The target is an iron chaperone from Lactococcus.

Target sequence: MTAEDYYATLDSSQDPHVLALRKLIMENAQVEELIAWSMPTFKLKATGKNFLSIKATKKFVSLYIFQDKGGDSVQQEIIFDTFKDYAPSTGGGGQMITVRFDYKKNLPEQLLKDFIQFQVKAVTEK

Starting nanobody, numbered sequentially along the chain: QVQLQESGGGLVQPGGSLRLSCAASGTTSIIYLMGWYRQAPGKERELVASIFLSGYANYAESVEGRFTISRDNVKNTLYLQMNSLKPEDTAMYYCRDFTGDSWGQGTQVTVSS

Folding the sequences together gives this model.
């Protein structure tokens, strides 16, 4: 399965949010897009590491935000504060944080752009 | 390494107002996210407000509606306008650059009659 195959499965209720989120990621980070865990996964070119993943559900699109192994309590605080209205949760043994964007609400495009730009610098300049 | 200098703290009566400033210097790098923390005696340091380069701001529930964070990207200066101050707002207030993970030295705010 290619990333394009994944996006081709989306219906008209999903397309606006999922494709906009993909575009925001591609425009604000130097990434390689691939399929991992059966979903679009973006590796940051500067580090070669997983940076973000997206997963379309019936009612919302999930953004998975990867952290270094063992997690980072400061980074988790920032993400939970930034996306407090978007149902943030931890997963993968603390290796990632999930945020969720309901298809019936506007995608917070400026917030996402701001966060992606911040996150790129935070993970490449540690 | 960015240098952060807070100012504007002081003694104020309940219901009063203060405006904190934090000047950032020593860098030409973009500062994407800045914020204010506070620490009251005997308590842990807590995030009060944060603001992205674009002006998108987040607030702790305890200060929402009373405090306003802002930034001047030309001067590289962060502000916290504190209105309707309460005794529980008494704390040392710290500026933070989340991008470079730098802290200021703090400025004391005391709300007492």
């Amino acid at each position: 399965m290619t990333a394009e195959d994944y996006y081709a499965t989306l219906d008209s209720s999903q397309d606006p949010h999922v494709l906009a989120l993909r575009k925001l990621i591609m425009e604000n980070a130097q990434v390689e897009e691939l399929i991992a865990w059966s979903m679009p996964t973006f590796k940051l070119k500067a580090t070669g590491k997983n940076f973000l993943s997206i997963k379309a559900t019936k009612k919302f699109v999930s953004l998975y935000i990867f952290q270094d192994k063992g997690g980072d309590s400061v980074q988790q605080e920032i993400i939970f504060d930034t996306f407090k209205d978007y149902a943030p949760s931890t997963g993968g043994g603390g290796q990632m944080i999930t945020v969720r964007f309901d298809y019936k609400k506007n995608l917070p495009e400026q917030l996402l752009k701001d966060f992606i730009q911040f996150q790129v610098k935070a993970v490449t300049e540690k | 390494q960015v240098q952060l200098q807070e100012s504007g703290g002081g003694l104020v009566q309940p219901g009063g107002s203060l405006r904190l400033s934090c000047a950032a210097s020593g860098t030409t790098s973009i500062i994407y996210l800045m914020g204010w923390y506070r620490q009251a005696p005997g308590k842990e340091r807590e995030l009060v407000a944060s603001i992205f380069l674009s002006g998108y701001a987040n607030y702790a529930e305890s200060v929402e509606g009373r405090f306003t964070i802002s930034r001047d990207n030309v001067k590289n200066t962060l502000y916290l306008q504190m209105n309707s101050l309460k005794p529980e707002d008494t704390a040392m207030y710290y500026c933070r650059d989340f991008t470079g993970d730098s802290w200021g030295q703090g400025t004391q705010v005391t709300v007492s009659s």

Every structure and outcome described here is a computational prediction, and none has been measured.

## Variant 1

The mutations are p.Ser29Gln + p.Tyr32Leu + p.Ser54Val. In the binder's CDR1, Ser29 has no steady contact, while Tyr32 lies against target Gln117, Phe118 and Lys121. Ser54 in CDR2 touches target Gln110 and hydrogen-bonds to Asp114.

This variant comes out far behind the starting design in the prediction, with no reliable binding pose. Losing an aromatic ring and a hydrogen-bonding hydroxyl together may be responsible.

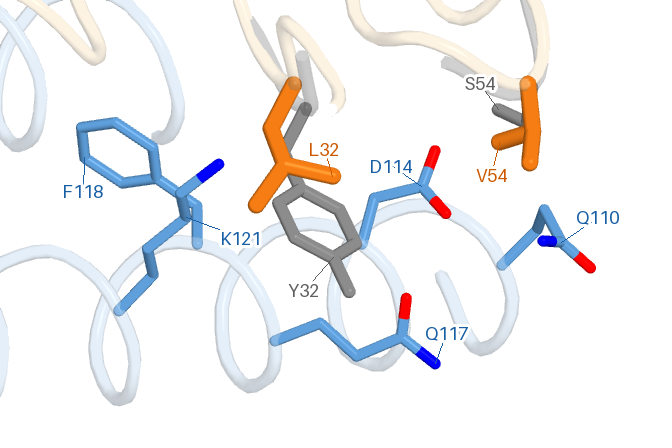
Close-up of p.Tyr32Leu + p.Ser54Val, with old side chains gray, new ones orange, and target Gln110, Asp114, Gln117, Phe118 and Lys121 blue. Throughout, dashed lines are the polar contacts of just the one model drawn; a bond that most other predictions lack is treated as absent in the text.

## Variant 2

In p.Leu33Glu + p.Ser50Tyr + p.Phe52Leu, binder Leu33 (CDR1) starts out against target Phe118, and Ser50 (CDR2) hydrogen-bonds to Asp81. Binder Phe52 covers a largely hydrophobic patch formed by target Thr82, Leu111, Asp114, Phe115 and Phe118.

The predicted effect is strongly negative, and the binder cannot be placed with confidence. Each change is a plausible cause: charge beside a hydrophobic ring, bulk in a small polar site, and less coverage of the patch.

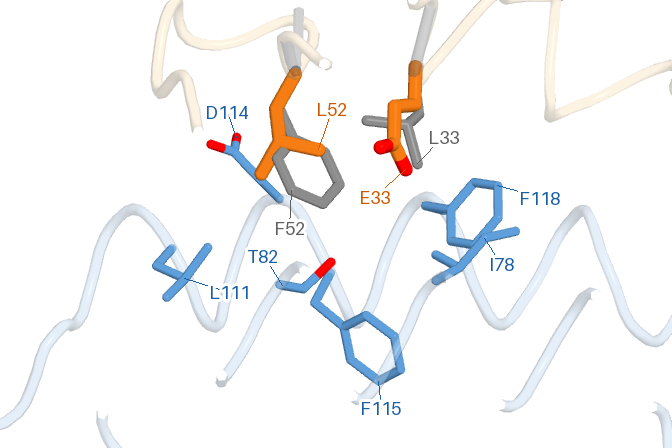
p.Phe52Leu + p.Leu33Glu, overlaid on the earlier pose, with target Ile78, Thr82, Leu111, Phe115 and Phe118.

## Variant 3

p.Phe52Trp + p.Asp101Gln enlarges the binder's ring on that patch and replaces a CDR3 residue with no steady contact.

Predicted binding is essentially unchanged, so the starting design remains the current lead. Trp52 keeps the old contacts and adds a hydrogen bond to target Thr82, while Gln101 stays free. Binder Ser54 gains a backbone hydrogen bond to Asp114, but framework Tyr37 loses its bond to target Glu77, so gains and losses may cancel.

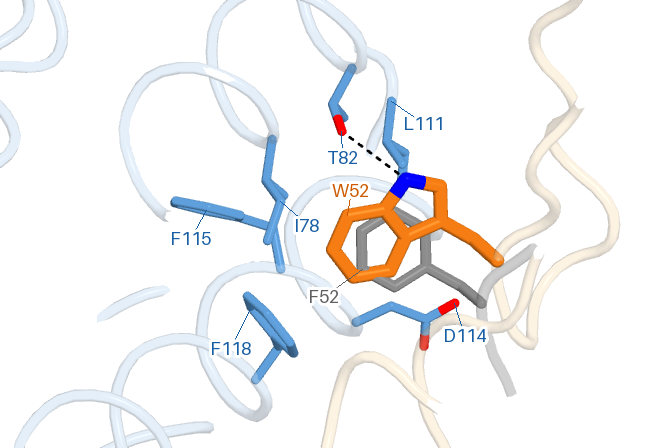
p.Phe52Trp among target Ile78, Thr82, Leu111, Asp114, Phe115 and Phe118.

## Variant 4

p.Phe52Trp + p.Thr99Asp pairs the same ring change with a mutation in CDR3, where binder Thr99 rests against target Lys121.

The pair is predicted to improve binding greatly and becomes the current lead. Asp99 forms a salt bridge with target Lys121 and touches Phe118. Trp52 hydrogen-bonds to Thr82 and now also reaches Ile78, and binder Ser54 and Tyr37 change as in variant 3. Since tryptophan brought no clear gain there, the new charge pair is the likelier driver, though the two mutations may cooperate.

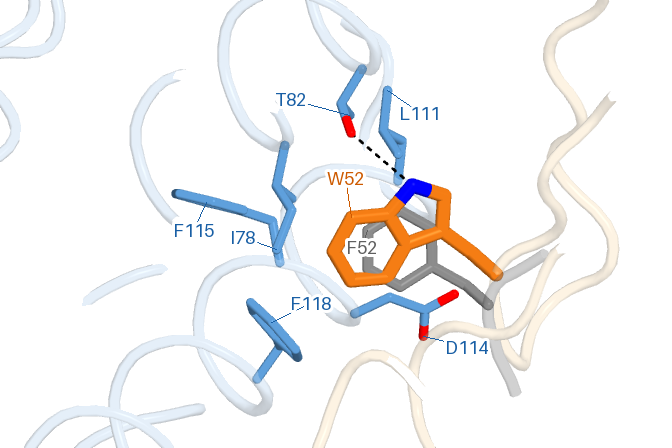
p.Phe52Trp with target Ile78, Thr82, Leu111, Asp114, Phe115 and Phe118.

## Variant 5

p.Leu53Phe + p.Asp99Arg changes a binder CDR2 residue that only grazes target Asp114, and reverses the charge facing target Lys121.

A much weaker binder is expected. Phe53 remains peripheral. Arg99 still touches Phe118 and Lys121 but forms its salt bridge with target Glu125, and a backbone hydrogen bond from binder Ile30 to Lys121 disappears. The new bridge apparently does not make up for putting a positive charge beside the lysine.

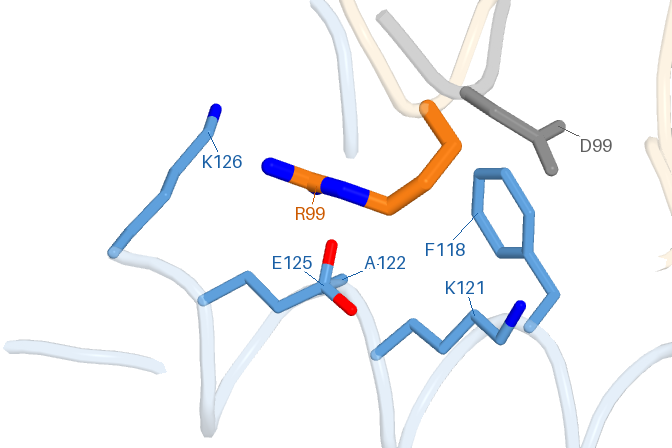
p.Asp99Arg near target Phe118, Lys121 and Glu125.

## Variant 6

With p.Thr28Asn + p.Tyr32Phe + p.Asp99Thr, the binder changes at Thr28, which has no steady contact, at Tyr32 over target Gln117, Phe118 and Lys121, and at the salt-bridging Asp99.

It falls far behind the current lead in the prediction. Asn28 is free and Phe32 keeps all three neighbours, but Thr99 only touches Lys121, and binder Ile30 loses its backbone bond. The missing charge is the likeliest cause, although the tyrosine hydroxyl could also matter.

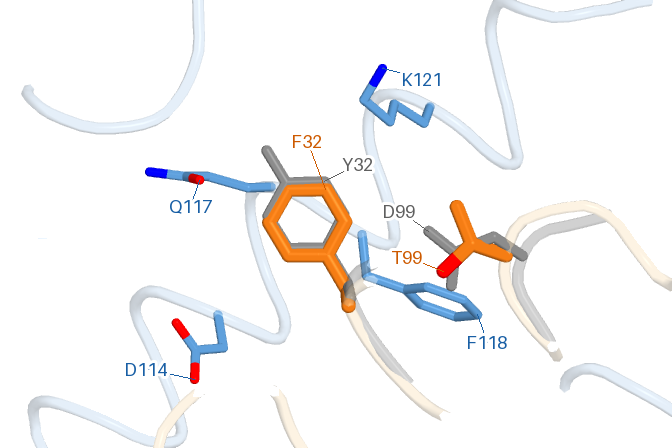
p.Tyr32Phe + p.Asp99Thr beside target Gln117, Phe118 and Lys121.

## Variant 7

Next is p.Ser29Tyr + p.Tyr32Phe + p.Asp99Met. Binder Ser29 brushes target Lys121, Tyr32 lies against it, and Asp99 pairs with its charge.

These mutations are predicted to impair binding sharply. Tyr29 finds no steady partner, Phe32 keeps the ring contacts, and binder Ile30 again loses its bond. Met99 touches target Phe118, Lys121 and Ala122, which suggests that extra nonpolar contact is a poor substitute for the salt bridge.

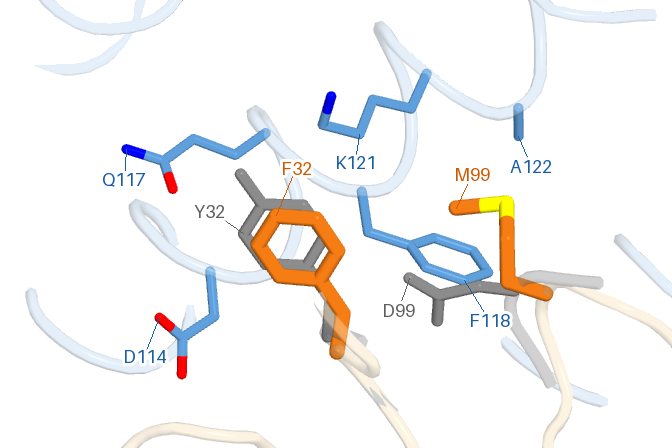
p.Tyr32Phe + p.Asp99Met with target Gln117, Phe118, Lys121 and Ala122.

## Variant 8

p.Trp52His + p.Asp99Tyr replaces the binder's tryptophan on the hydrophobic patch and its aspartate at target Lys121.

The predicted effect is large and negative, and no dependable pose emerges. Histidine is smaller and more polar than tryptophan, and tyrosine has no negative charge, so both sites probably suffer.

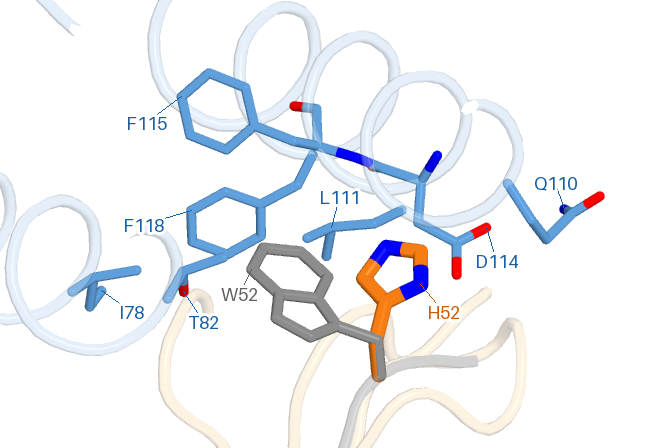
p.Trp52His, overlaid on the earlier pose, with target Ile78, Thr82, Leu111, Phe115 and Phe118.

## Variant 9

The set p.Leu33Ile + p.Ser50Val + p.Tyr56Lys alters three binder contacts: Leu33 with target Ile78 and Phe118, the Ser50 hydrogen bond to Asp81, and Tyr56 (CDR2) with Leu111.

This is expected to be a far weaker binder, and its placement is uncertain. Valine cannot make serine's hydrogen bond, and lysine may cover a leucine less well than a ring does. The effect of the milder isoleucine swap cannot be separated out.

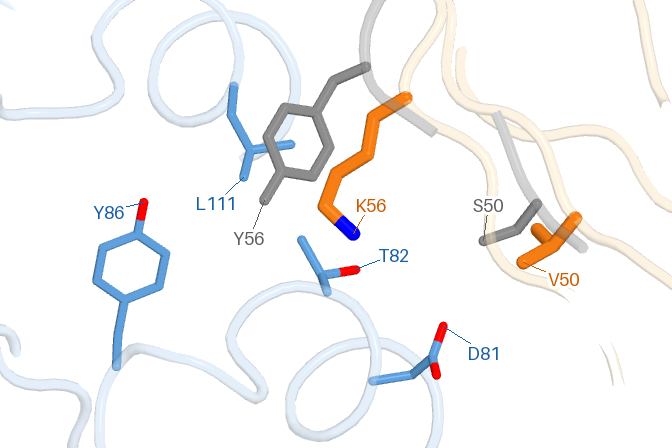
p.Tyr56Lys + p.Ser50Val near target Asp81, Thr82, Tyr86 and Leu111.

## Variant 10

In p.Tyr32Thr + p.Ser50Gly + p.Phe98Lys, the binder gives up its ring over target Gln117, Phe118 and Lys121, its hydroxyl at Asp81, and a CDR3 ring against Ile78.

The prediction puts it far behind, without a trustworthy complex. Removing two aromatic side chains and bringing a charge to a hydrophobic surface probably leaves too little to hold the binder in place.

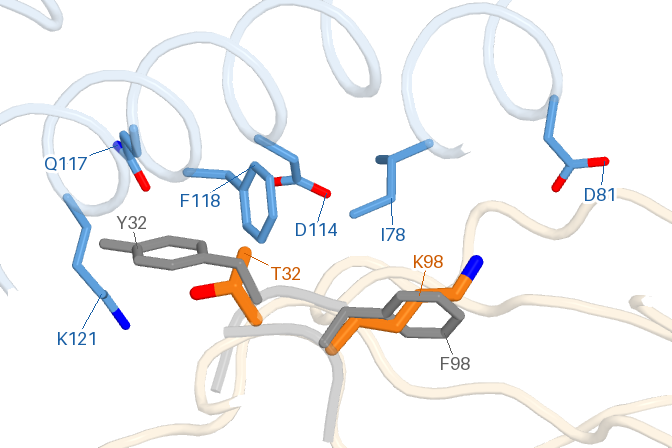
p.Tyr32Thr + p.Phe98Lys with target Ile78, Gln117, Phe118 and Lys121.

## Variant 11

Here the mutations are p.Ser54Gln + p.Asn58Asp + p.Arg96Pro. Binder Ser54 touches target Gln110 and bonds to Asp114 through side chain and backbone. Binder Asn58 (CDR2) lightly contacts Asp81, Thr82 and Lys84, and Arg96 (CDR3) grazes Val74.

Binding is predicted to be severely impaired, with no settled pose. Glutamine may be too long for its site, Asp58 could repel target Asp81, and proline may distort the base of CDR3.

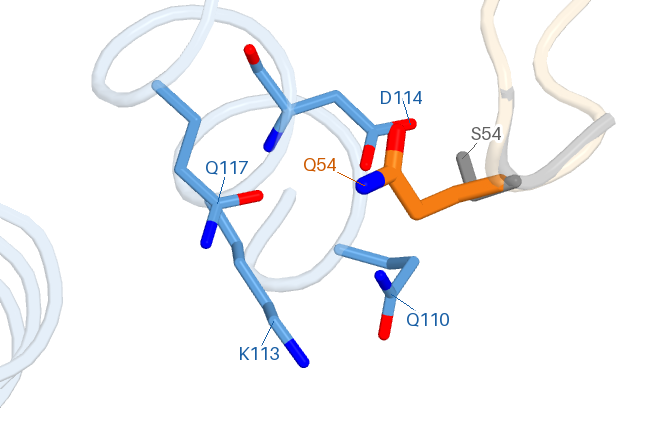
p.Ser54Gln, overlaid on the earlier pose, near target Gln110, Lys113, Asp114 and Gln117.

## Variant 12

p.Thr28Asn + p.Asp101Gln changes two binder residues that make no steady contact with the target.

The predicted effect is negligible, and the current lead stays. Asn28 remains free and Gln101 just reaches target Val74. Both substitutions seem tolerated, which makes Asn28 an unlikely cause of the loss in variant 6.

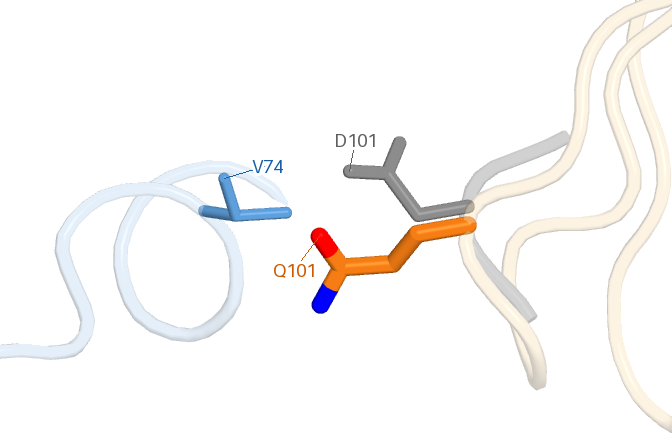
p.Asp101Gln near target Val74.

## Variant 13

p.Tyr32Gly + p.Leu33Asp + p.Ser54Arg replaces both binder CDR1 residues that lie against target Phe118, along with the serine bonded to Asp114.

It comes out far behind in the prediction and has no convincing docked position. Glycine and aspartate presumably strip the nonpolar cover from Phe118. Arginine could in principle pair with Asp114, but may be too bulky here.

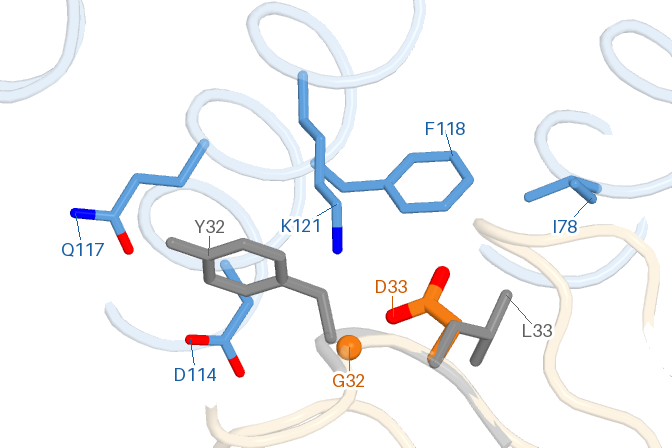
p.Tyr32Gly + p.Leu33Asp, overlaid on the earlier pose, with target Ile78, Gln117, Phe118 and Lys121.

## Variant 14

Consider p.Ile30Thr + p.Ser54Gly + p.Gly100Ser. Binder Ile30 bonds through its backbone to target Lys121, Ser54 contacts Gln110 and Asp114, and Gly100 in CDR3 has no steady partner.

This variant comes out ahead in the prediction and becomes the current lead, with all three mutations carried forward. Thr30 and Gly54 keep the backbone bonds, Ser100 stays free, and the serine's side-chain contacts at 54 are gone. These contacts do not explain the gain. Glycine might ease the CDR2 turn, but no mutation can be credited individually.

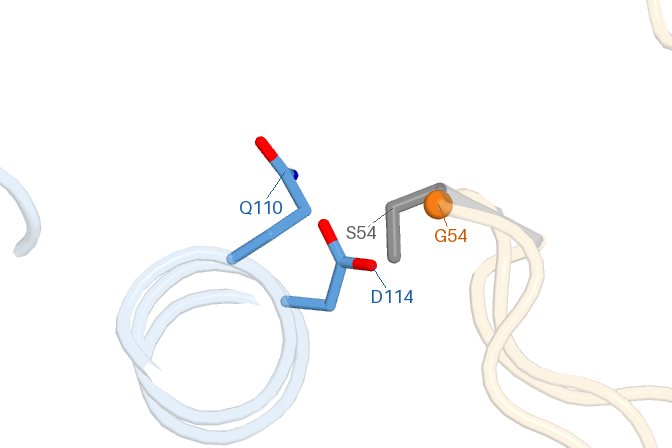
p.Ser54Gly beside target Gln110 and Asp114.

## Variant 15

p.Trp52Leu + p.Asp99Gln shrinks the binder residue covering the hydrophobic patch and neutralizes the partner of target Lys121.

The variant is expected to bind much more weakly. Leu52 touches only target Asp114, and Gln99 only Phe118. Binder Thr30 and Gly54 lose their backbone bonds, and Tyr32 leaves Gln117. Binder Asn58 gains contacts with Asp81 and Lys84, and Arg96 a salt bridge to Glu77, suggesting a shifted pose that does not compensate.

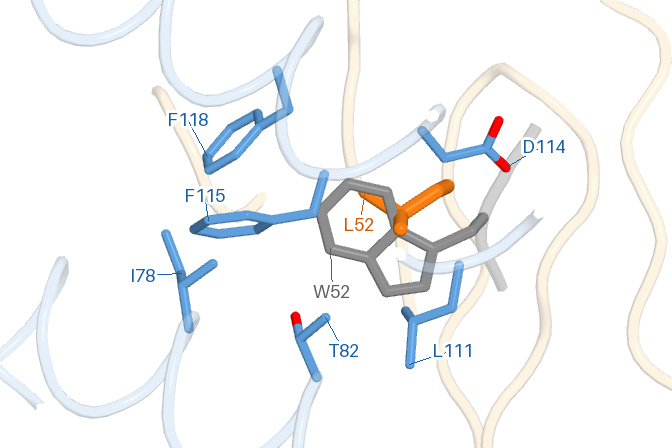
p.Trp52Leu with target Ile78, Thr82, Leu111, Asp114, Phe115 and Phe118.

## Variant 16

p.Thr30Ile + p.Tyr32Pro acts on CDR1. Binder Thr30 has the backbone bond to target Lys121, while Tyr32 lies over Gln117, Phe118 and Lys121 and, in the current lead, hydrogen-bonds to Gln117.

A large negative effect is predicted. Pro32 retains only Phe118 and Ile30 has no steady contact, although binder Tyr37, Leu53 and Asn58 gain contacts elsewhere. Isoleucine made the backbone bond in the previous lead, so proline is the likelier cause, removing the aromatic ring and perhaps reshaping the loop.

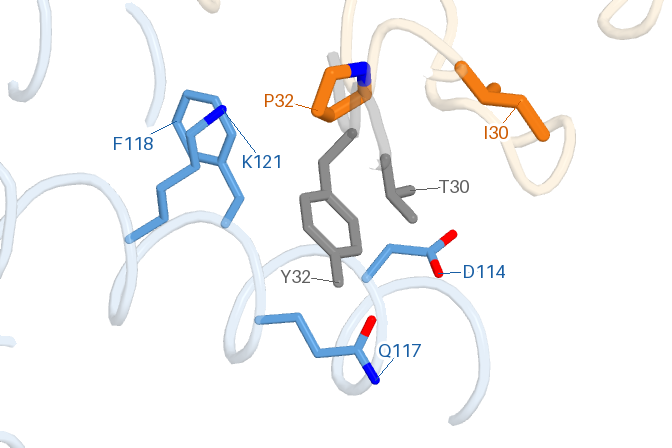
p.Thr30Ile + p.Tyr32Pro near target Gln117, Phe118 and Lys121.

## Variant 17

In p.Asn58Arg + p.Tyr59Asp + p.Phe98Trp, binder Asn58 starts against target Asp81, Tyr59 skims Lys84, and Phe98 contacts Ile78 and Phe118.

It comes out about level in the prediction and is not carried forward. Trp98 keeps both hydrophobic partners, while Asp59 has no steady contact. Arg58 forms a salt bridge with target Asp85 but sits near the like charge of Lys84, which may offset it. New contacts from binder Tyr32, Tyr56 and Glu61 bring no evident net gain.

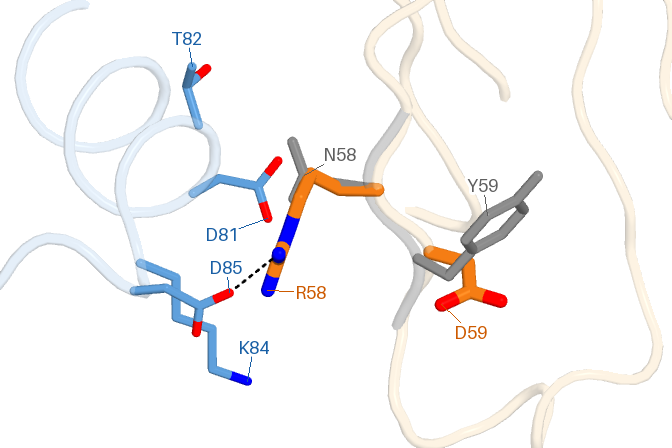
p.Asn58Arg + p.Tyr59Asp with target Asp81, Thr82, Lys84 and Asp85.

## Variant 18

p.Gly54Ser + p.Tyr56Arg + p.Asp99Gly changes the binder residues facing target Asp114, Leu111 and Lys121, respectively.

The combination is predicted to impair binding heavily. Ser54 bonds to Asp114 by its side chain instead of its backbone, and Arg56 still touches Leu111. Gly99 merely grazes Phe118, and binder Trp52 loses Ile78. Binder Tyr37 and Arg96 engage target Glu77, but this probably cannot replace the salt bridge to Lys121.

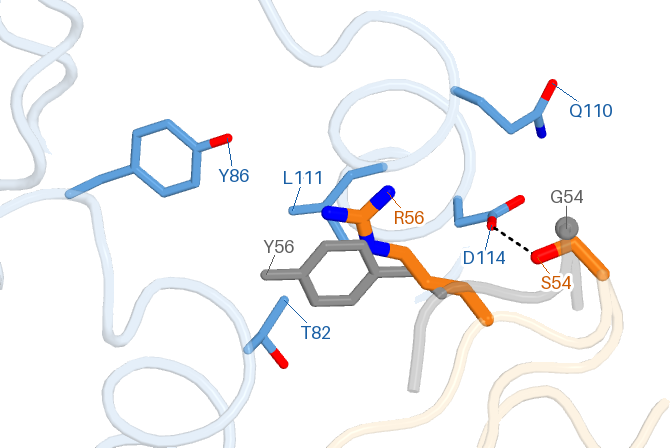
p.Gly54Ser + p.Tyr56Arg near target Thr82, Gln110, Leu111 and Asp114.

## Variant 19

p.Trp52Leu + p.Leu53Trp moves the binder's tryptophan one position along, from the hydrophobic patch to a site that only skims target Asp114.

The prediction places it far behind the current lead. Leu52 makes faint contact with target Thr82 and Leu111, and Trp53 stays peripheral. Binder Tyr32 leaves Gln117 and Lys121 for Ile78, Thr82 and Asp114, and Thr30 loses its bond. Asp99 is still present, so the loss suggests that the large ring is needed at 52 itself.

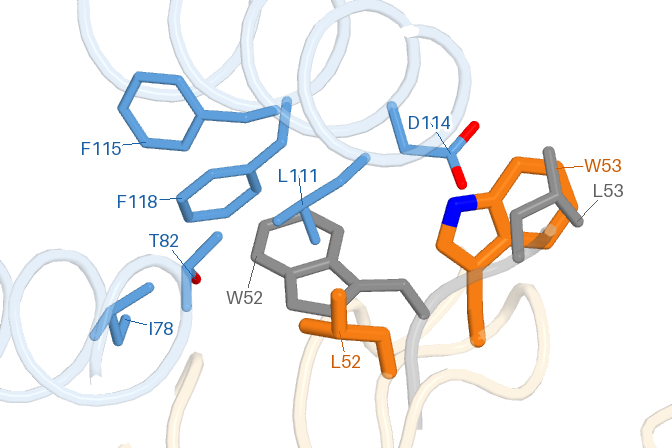
p.Trp52Leu + p.Leu53Trp with target Ile78, Thr82, Leu111, Asp114, Phe115 and Phe118.

## What the predictions favor

The best design overall is variant 14, which carries p.Ile30Thr + p.Phe52Trp + p.Ser54Gly + p.Thr99Asp + p.Gly100Ser. It has a confidently modelled interface and is expected to be a much stronger binder than the starting design.

Final sequence: QVQLQESGGGLVQPGGSLRLSCAASGTTSTIYLMGWYRQAPGKERELVASIWLGGYANYAESVEGRFTISRDNVKNTLYLQMNSLKPEDTAMYYCRDFDSDSWGQGTQVTVSS

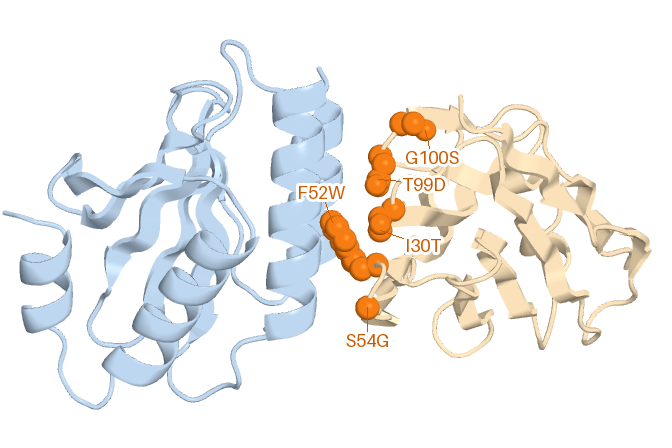
The whole final complex, with the target pale blue, the binder pale orange, and side chains that differ from the start as orange spheres.

The predictions favor aromatic and nonpolar cover for the target's helical surface around Ile78, Leu111, Phe115 and Phe118. Binder position 52 is central and suits a large ring, with tryptophan also bonding to target Thr82. Around it sit binder Tyr32, Leu33, Tyr56 and either phenylalanine or tryptophan at 98.

At the edges, they favor aspartate at binder position 99, facing target Lys121. Every variant that replaced it fell far behind in the prediction, though always alongside other mutations. Small residues appear to suit the target's acidic side chains: serine at binder position 50 for Asp81, and glycine or serine at 54 for Asp114. The binder's backbone at 30 adds a second hold on Lys121.

The changes to avoid, judging from these combined mutations, are shrinking the rings at binder positions 32 and 52, adding charge over the hydrophobic patch, enlarging 50 or 54, and removing the negative charge at 99. Extra contacts near target Glu77, Lys84 or Asp85 brought no overall predicted gain in the variants that made them.